Mutations in a helical minibinder against phosphoglycolate phosphatase

Target, phosphoglycolate phosphatase from Alphaproteobacteria: MQGYTLVFDLDGTLIDTAPDLGHAANHVLTGEGLPSVPIETMRTWIGHGARTMIKRGLRYHGVERSSAEVDALLGRFLAYYTANIAVESRPYPGLPELLERTLAGGATLAVCTNKREQPSRLLLAALGLAGHFSAIAGADTFPVRKPDPGHLTGVIAQAGGDPKRSVFVGDSEIDVMTARSAGIPIIGVSFGYSEVPIREFKPDVVIDHYGEFDEALRHVLGRS

Starting binder, 64 residues: MRSNAELYFYLLAEFILKLLKNGSDEEDIKEIIKGAKRFAEKQKDPEYQKHYKEFEKFVKSLGF

Modelled complex:
Amino acid sequence: MQGYTLVFDLDGTLIDTAPDLGHAANHVLTGEGLPSVPIETMRTWIGHGARTMIKRGLRYHGVERSSAEVDALLGRFLAYYTANIAVESRPYPGLPELLERTLAGGATLAVCTNKREQPSRLLLAALGLAGHFSAIAGADTFPVRKPDPGHLTGVIAQAGGDPKRSVFVGDSEIDVMTARSAGIPIIGVSFGYSEVPIREFKPDVVIDHYGEFDEALRHVLGRS
Amino acid sequence: MRSNAELYFYLLAEFILKLLKNGSDEEDIKEIIKGAKRFAEKQKDPEYQKHYKEFEKFVKSLGF
Repeated sequence: MQGYTLVFDLDGTLIDTAPDLGHAANHVLTGEGLPSVPIETMRTWIGHGARTMIKRGLRYHGVERSSAEVDALLGRFLAYYTANIAVESRPYPGLPELLERTLAGGATLAVCTNKREQPSRLLLAALGLAGHFSAIAGADTFPVRKPDPGHLTGVIAQAGGDPKRSVFVGDSEIDVMTARSAGIPIIGVSFGYSEVPIREFKPDVVIDHYGEFDEALRHVLGRS
Repeated sequence: MRSNAELYFYLLAEFILKLLKNGSDEEDIKEIIKGAKRFAEKQKDPEYQKHYKEFEKFVKSLGF
């Protein structure tokens, strides 16, 4: 893998974050006197960001708040989430071993996520994974974000990589759109948070487990 | 390069400083400090206790 850059989405791709994000959203909702929303319901909201999770949680209960009120609730969400960043969040099976193996093979690793950069770094640090990544680009790292290809090409450049020697790994339509717009191959994961199965967006390969990754990678790189 | 323990607490300290500069509610900062303590207590690696103690001194210097 020498000279290649592997870029990963975070939520629903590297780490199953839904339990902790759901608890943070519910902390905010119960603080407003509203019932909790089931975490399984909120899983499909995660890819749209924390502000959207709060708005949808309010709307789930037939409630609207002003933009300023939602911003205040987002502040409480972020504080609670930061305080509880990795209580239940865990890497998907096989992921830590995969990161070690690909680094040993000479790959450069990066993160391209619509999660904000600071909680992304904190989460990966809490899980012992931050040191594996040469660059982490959150929703607020660049002036653009997914599905804009500049989010992906920007993090590759920060990692010292070459977009012509890169592969993106993601769980959602946004990830497929980003990779396609950048002209970069994409491996889709089926176990993330996409409401519509990711196969319907036709990534170059779909895997159901990280044990399938090496074969998928050889396929997208046109193995020699 | 920072160890994972050192990085975790460094990032929390950085975030707390940003919250203070922005005039955020002190209760939010207290919640983060409580979360840092809970996280450190669950870790088996003594590096987490070492860096938690430095973090604790830091937040006390801020009035917490």

The site was mostly helical and spanned target residues Leu78 to Ala86 and Gln118 to Gly131. Leu122, Ala125 and Ala126 offered a nonpolar surface, alongside polar Thr82, Asn84 and Gln118 and positively charged Arg121. The starting binder, the initial working design, faced it with helices 1 and 2. All structures and outcomes described here were computed, and none was measured.

In trial 1, L11M with I32T made the modelled interaction much weaker. Binder Leu11 had rested against target Arg121 and Leu122, and binder Ile32 against target Ala79 and Thr82. The mutant could not be placed reliably, so poorer nonpolar packing was only a possible explanation.

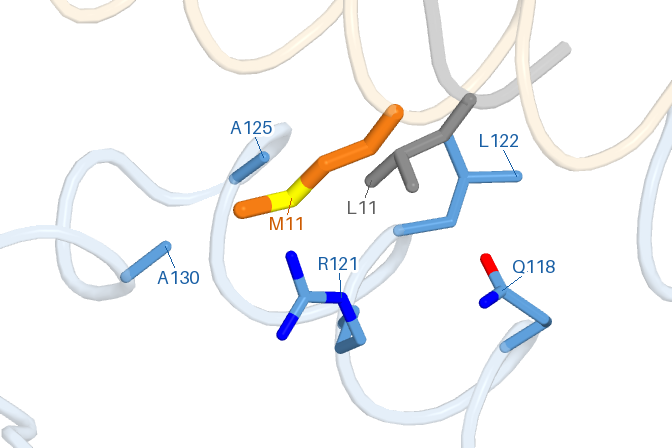
L11M, with the old side chain gray, the new one orange, and target residues including Arg121 and Leu122 blue. Only one of the repeated predictions is pictured each time, with dashes for its possible hydrogen bonds; the discussion ignores those that don't recur across predictions.

Trial 2, L11R with D28G, was disfavored by the calculation. Arg11 brought a positive charge close to target Arg121, suggesting repulsion, while Gly28 kept little of the contact with target Ala79. Binder Asn4 also lost its hydrogen bond to the target backbone at Gly128.

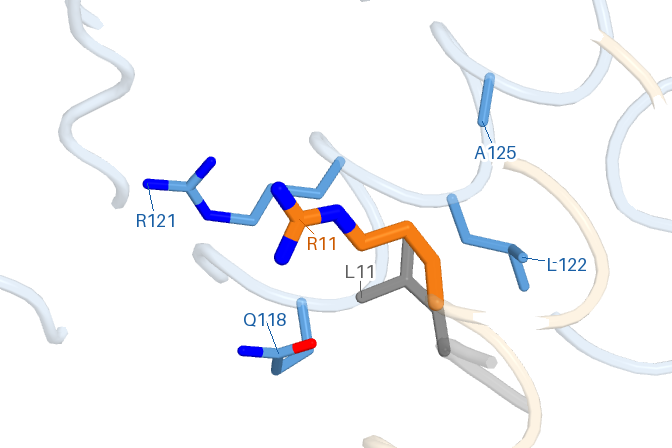
L11R beside target Arg121 and Leu122.

Pairing L7F with Y48F in trial 3 weakened the modelled interaction. The larger Phe7 met target Ala130 instead of Ala125, and Phe48, in binder helix 3, lost the tyrosine's faint contact with Ala125. Leaving that alanine less covered may have been the cost.

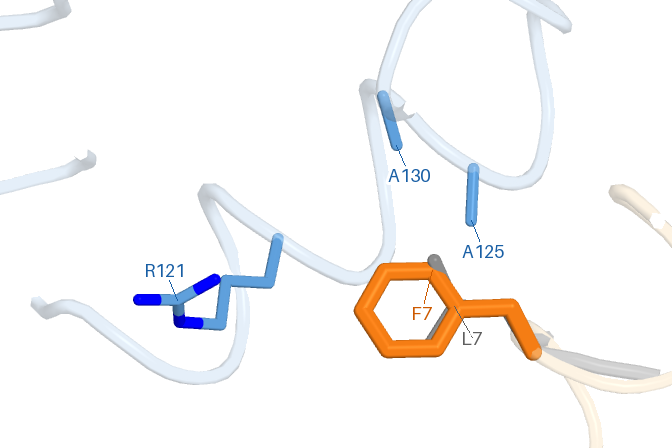
L7F near target Ala125 and Ala130.

Trial 4 combined L7F with D28V and was strongly disfavored by the calculation. Phe7 reached both Ala125 and Ala130 of the target, and Val28 stayed against Ala79. However, binder Asn4 lost its bond to target Gly128 and binder Ile32 left Ala79, suggesting a disturbed fit beyond the mutated positions.

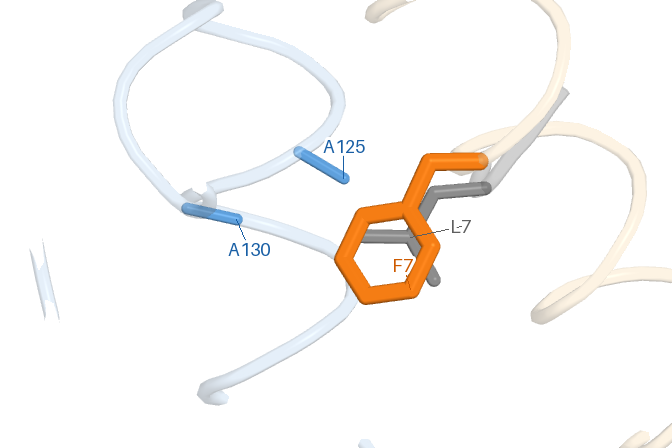
L7F with target Ala125 and Ala130.

With Y8R and D28M, trial 5 gave a much weaker modelled interaction. No dependable binding arrangement emerged. Binder Tyr8 had covered target Leu122 and Ala126, a nonpolar patch probably ill suited to arginine, although the change opposite target Ala79 could also have contributed.

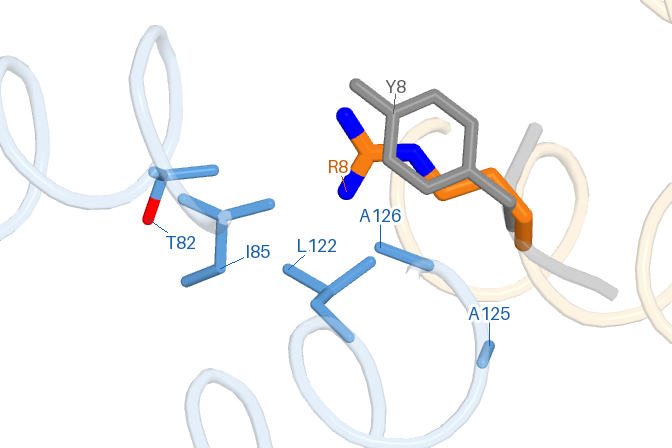
Y8R near target Leu122 and Ala126.

The calculation strongly disfavored F15R with D28W in trial 6. Binder Phe15 had lain against target Thr82 and Gln118, which Arg15 only grazed. Trp28 spread over target Gly75, Arg76 and Ala79, but binder Ile32 lost Ala79. The added surface apparently could not replace the packing given up.

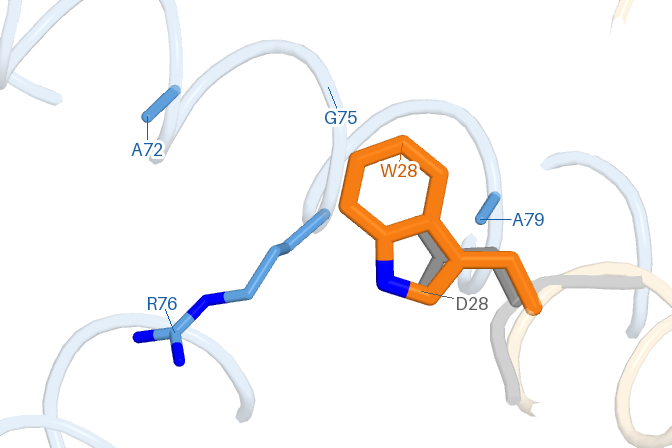
D28W with target Gly75, Arg76 and Ala79.

Trial 7 introduced M1S, Y8F, D28T and F39H, leaving the modelled interaction about the same. Phe8 added target Ile85, His39 kept Ala126, and position 1 still had no lasting contact. Thr28 only brushed target Ala79, and binder Ile32 withdrew from Ala79 and Thr82. Gains and losses may have cancelled, and the starting sequence remained the working design.

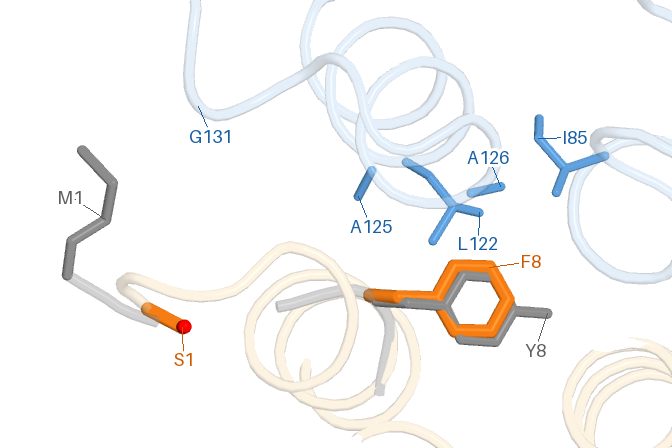
Y8F and M1S, with target Ile85, Leu122, Ala126 and Gly131.

In trial 8, F39H with Y48W strengthened the modelled interaction, and both entered the working design. His39 stayed against target Ala126 and hydrogen-bonded to its backbone, which a phenylalanine ring cannot do. Trp48 lightly touched target Ala125 and Ala126. Elsewhere, binder Asn4 gained Ala125, and binder Phe15 gained target Leu78 and Ala79 as binder Ile32 left the latter. The new bond plausibly helped, but neither mutation was tested alone.

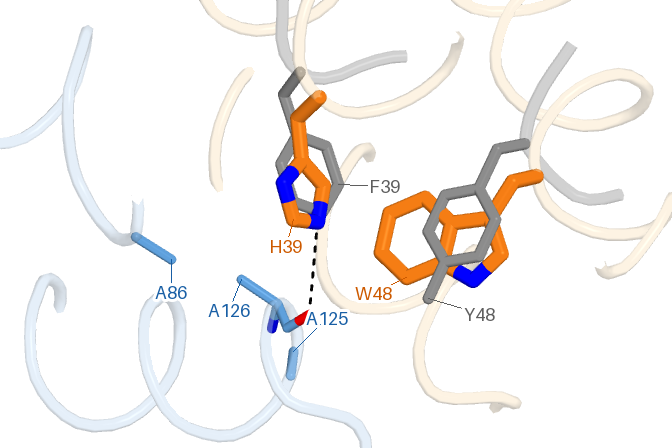
F39H and Y48W near target Ala86, Ala125 and Ala126.

N4E, E31Q, R38Q and K42L made little difference to the calculation in trial 9 and were not kept. Glu4 bonded to the target backbone at Ala130 and Gly131, where Asn4 had used Gly128 and Ala130. Gln38 lost the arginine's hydrogen bond to target Asn84, while positions 31 and 42 still had little or no contact.

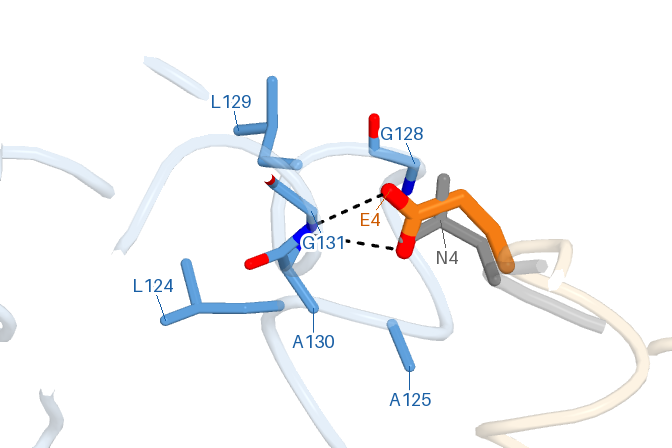
N4E beside target Gly128, Ala130 and Gly131.

Trial 10, Y8F with I32V, was favored by the calculation and became the working design. Without the hydroxyl, Phe8 still covered target Leu122 and Ala126, while the shorter Val32 kept Thr82 and released Ala83. A less polar ring may suit that patch, but the contacts did not explain the gain.

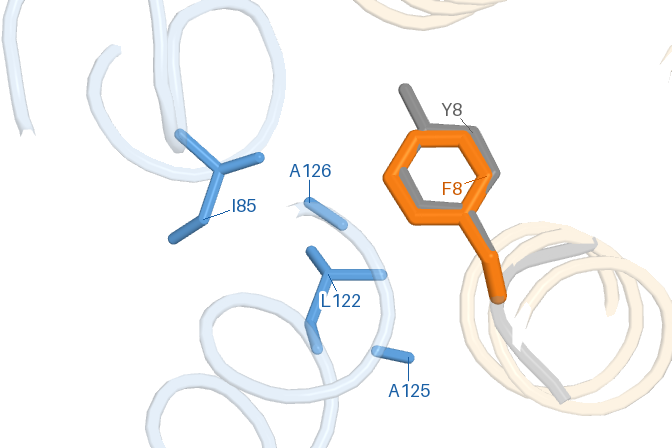
Y8F with target Ile85, Leu122 and Ala126.

Trial 11 paired N4D with the reversal F8Y, and the modelled interaction was essentially unchanged. Asp4 bonded to the target backbone at Ala130 and Gly131, as glutamate had, and Tyr8 retained Leu122 and Ala126. Either ring therefore seemed acceptable at position 8. Neither mutation was carried forward.

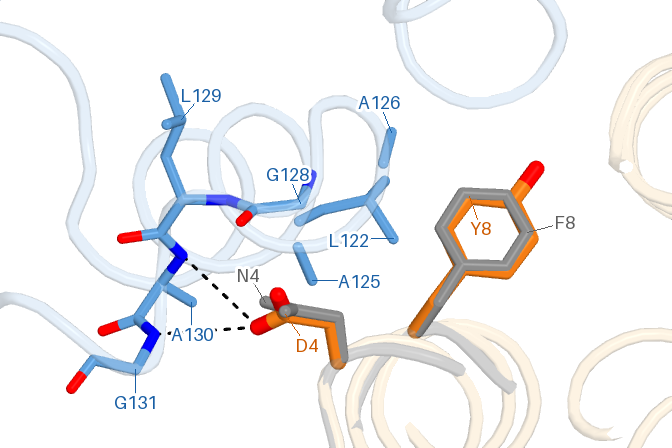
N4D and F8Y near target Leu122, Ala126, Ala130 and Gly131.

The modelled interaction grew stronger with L12I, I16V, K18Q and D28T in trial 12, and all four joined the working design. Ile12 preserved the contact with target Leu122, and Val16 stayed off the interface. Gln18 came just within reach of target Gln118, while Thr28 eased away from Ala79. These small shifts offered no clear reason for the improvement.

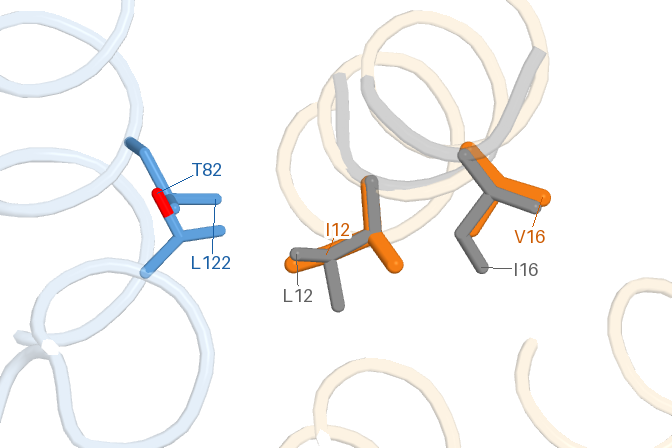
L12I and I16V with target Thr82 and Leu122.

In trial 13, E14Q with Q18E was about neutral in the calculation and was not retained. Gln14 skimmed target Gln118 as the glutamate had, and Glu18 made no persistent contact. Moving a charge between these peripheral positions seemed to matter little.

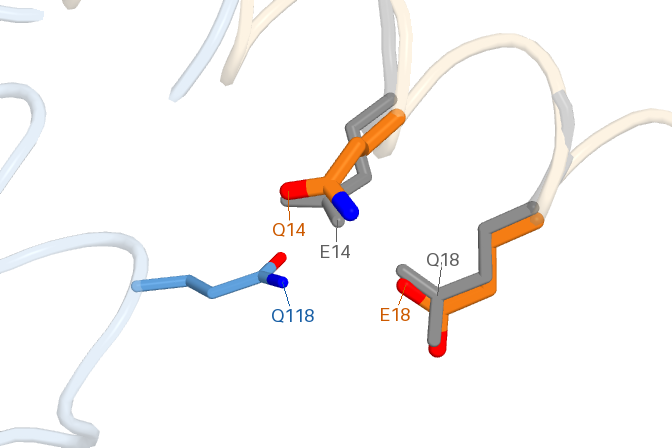
E14Q and Q18E near target Gln118.

Trial 14 brought N4W and L11F, which greatly weakened the modelled interaction. Trp4 reached target Gly131 and His132 and kept the backbone bond to Gly128, but lost the one to Ala130. Phe11 extended onto target Ala125, which binder Leu7 no longer met. Despite new contacts elsewhere, the larger rings may have upset the seating of helix 1.

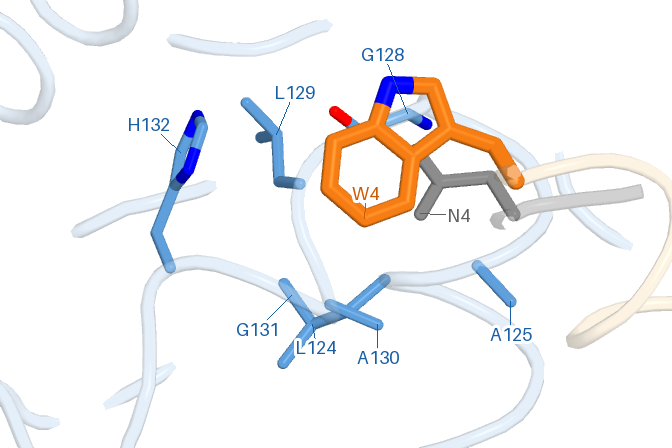
N4W beside target Gly128, Gly131 and His132.

N4Q with L11Q was disfavored by the calculation in trial 15. Gln4 preserved the bonds to target Gly128 and Ala130. Gln11 remained against target Arg121 and Leu122, but its backbone no longer bonded to Gln118, and binder Leu7 lost target Ala125. A polar amide was probably a poorer neighbor for Leu122 than leucine.

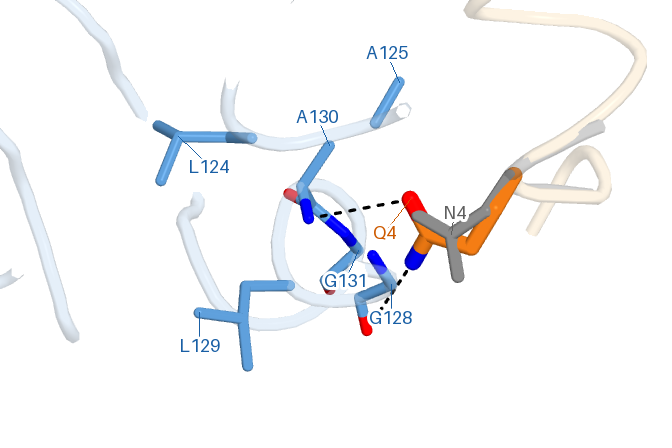
N4Q with target Ala125, Gly128 and Ala130.

In trial 16, L11A and F15L left the modelled interaction much weaker. Ala11 still met target Arg121 and Leu122 but lost its backbone bond to Gln118, and Leu15 kept Thr82 without reaching Ala79. Binder Asn4 and Leu7 both left target Ala125, and Asn4 lost its bond to Ala130. The smaller side chains likely underfilled the interface.

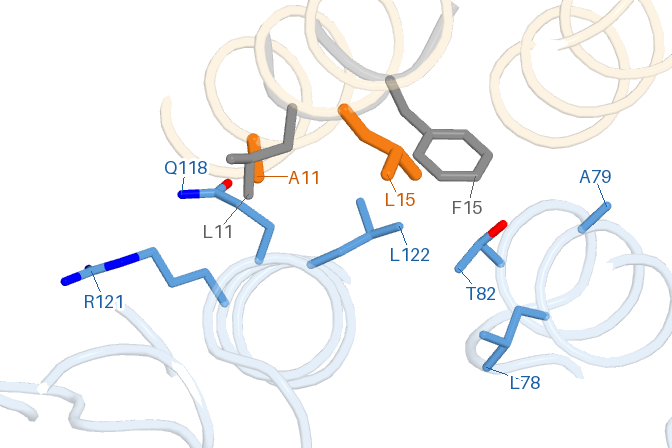
L11A and F15L near target Ala79, Thr82, Gln118 and Leu122.

Trial 17 combined N4R, F8V, V32L and R38V, which the calculation strongly disfavored. The mutations replaced the amide bonded to target Gly128 and Ala130, the ring over Leu122 and Ala126, the valine near Thr82, and the arginine bonded to Asn84. No trustworthy complex was predicted, so their effects could not be separated.

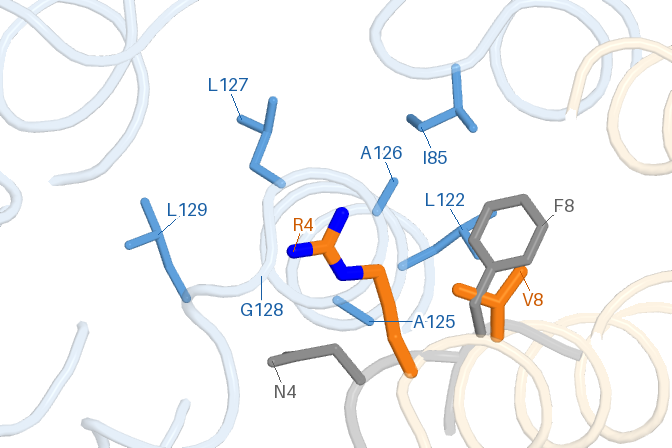
N4R and F8V with target Leu122, Ala126 and Gly128.

The best design came from trial 12 and carried Y8F, L12I, I16V, K18Q, D28T, I32V, F39H and Y48W. Its modelled interaction was much stronger than that of the starting binder, and its interface was predicted with confidence.

Final binder: MRSNAELFFYLIAEFVLQLLKNGSDEETIKEVIKGAKRHAEKQKDPEWQKHYKEFEKFVKSLGF

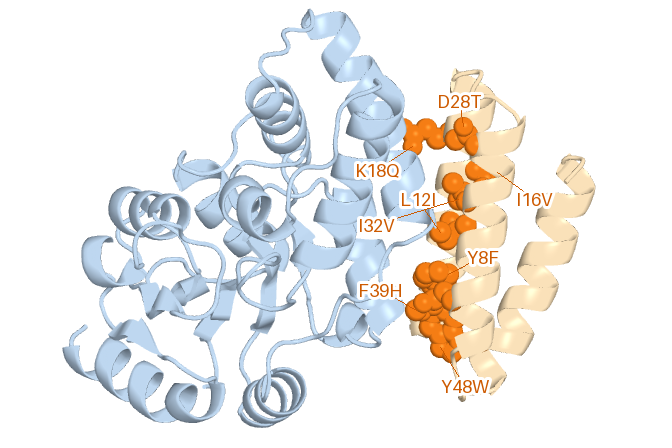
The final complex, with the target pale blue, the binder pale orange, and side chains that differ from the start as orange spheres.

Overall, the predictions favored a nonpolar face on binder helix 1: Leu7 against target Ala125, an aromatic ring at position 8 over Leu122 and Ala126, Leu11 against Arg121 and Leu122, isoleucine or leucine at 12 against Leu122, and Phe15 over Ala79 and Thr82. Around that face they favored hydrogen-bonding side chains, with binder Asn4 meeting the target backbone at Gly128 and Ala130 and binder His39 meeting it at Ala126. Acidic residues at 4 appeared tolerable, and the bond from binder Arg38 to target Asn84 appeared dispensable. On helix 2, the best design used compact Thr28 and Val32.

Because mutations always came in groups, what to avoid remained an inference. The predictions disfavored every combination that replaced Leu11, whether with a larger, smaller, polar or charged residue. They also disfavored those that enlarged Leu7, removed the ring at 8 or 15, or put tryptophan or arginine at 4, even when new contacts appeared.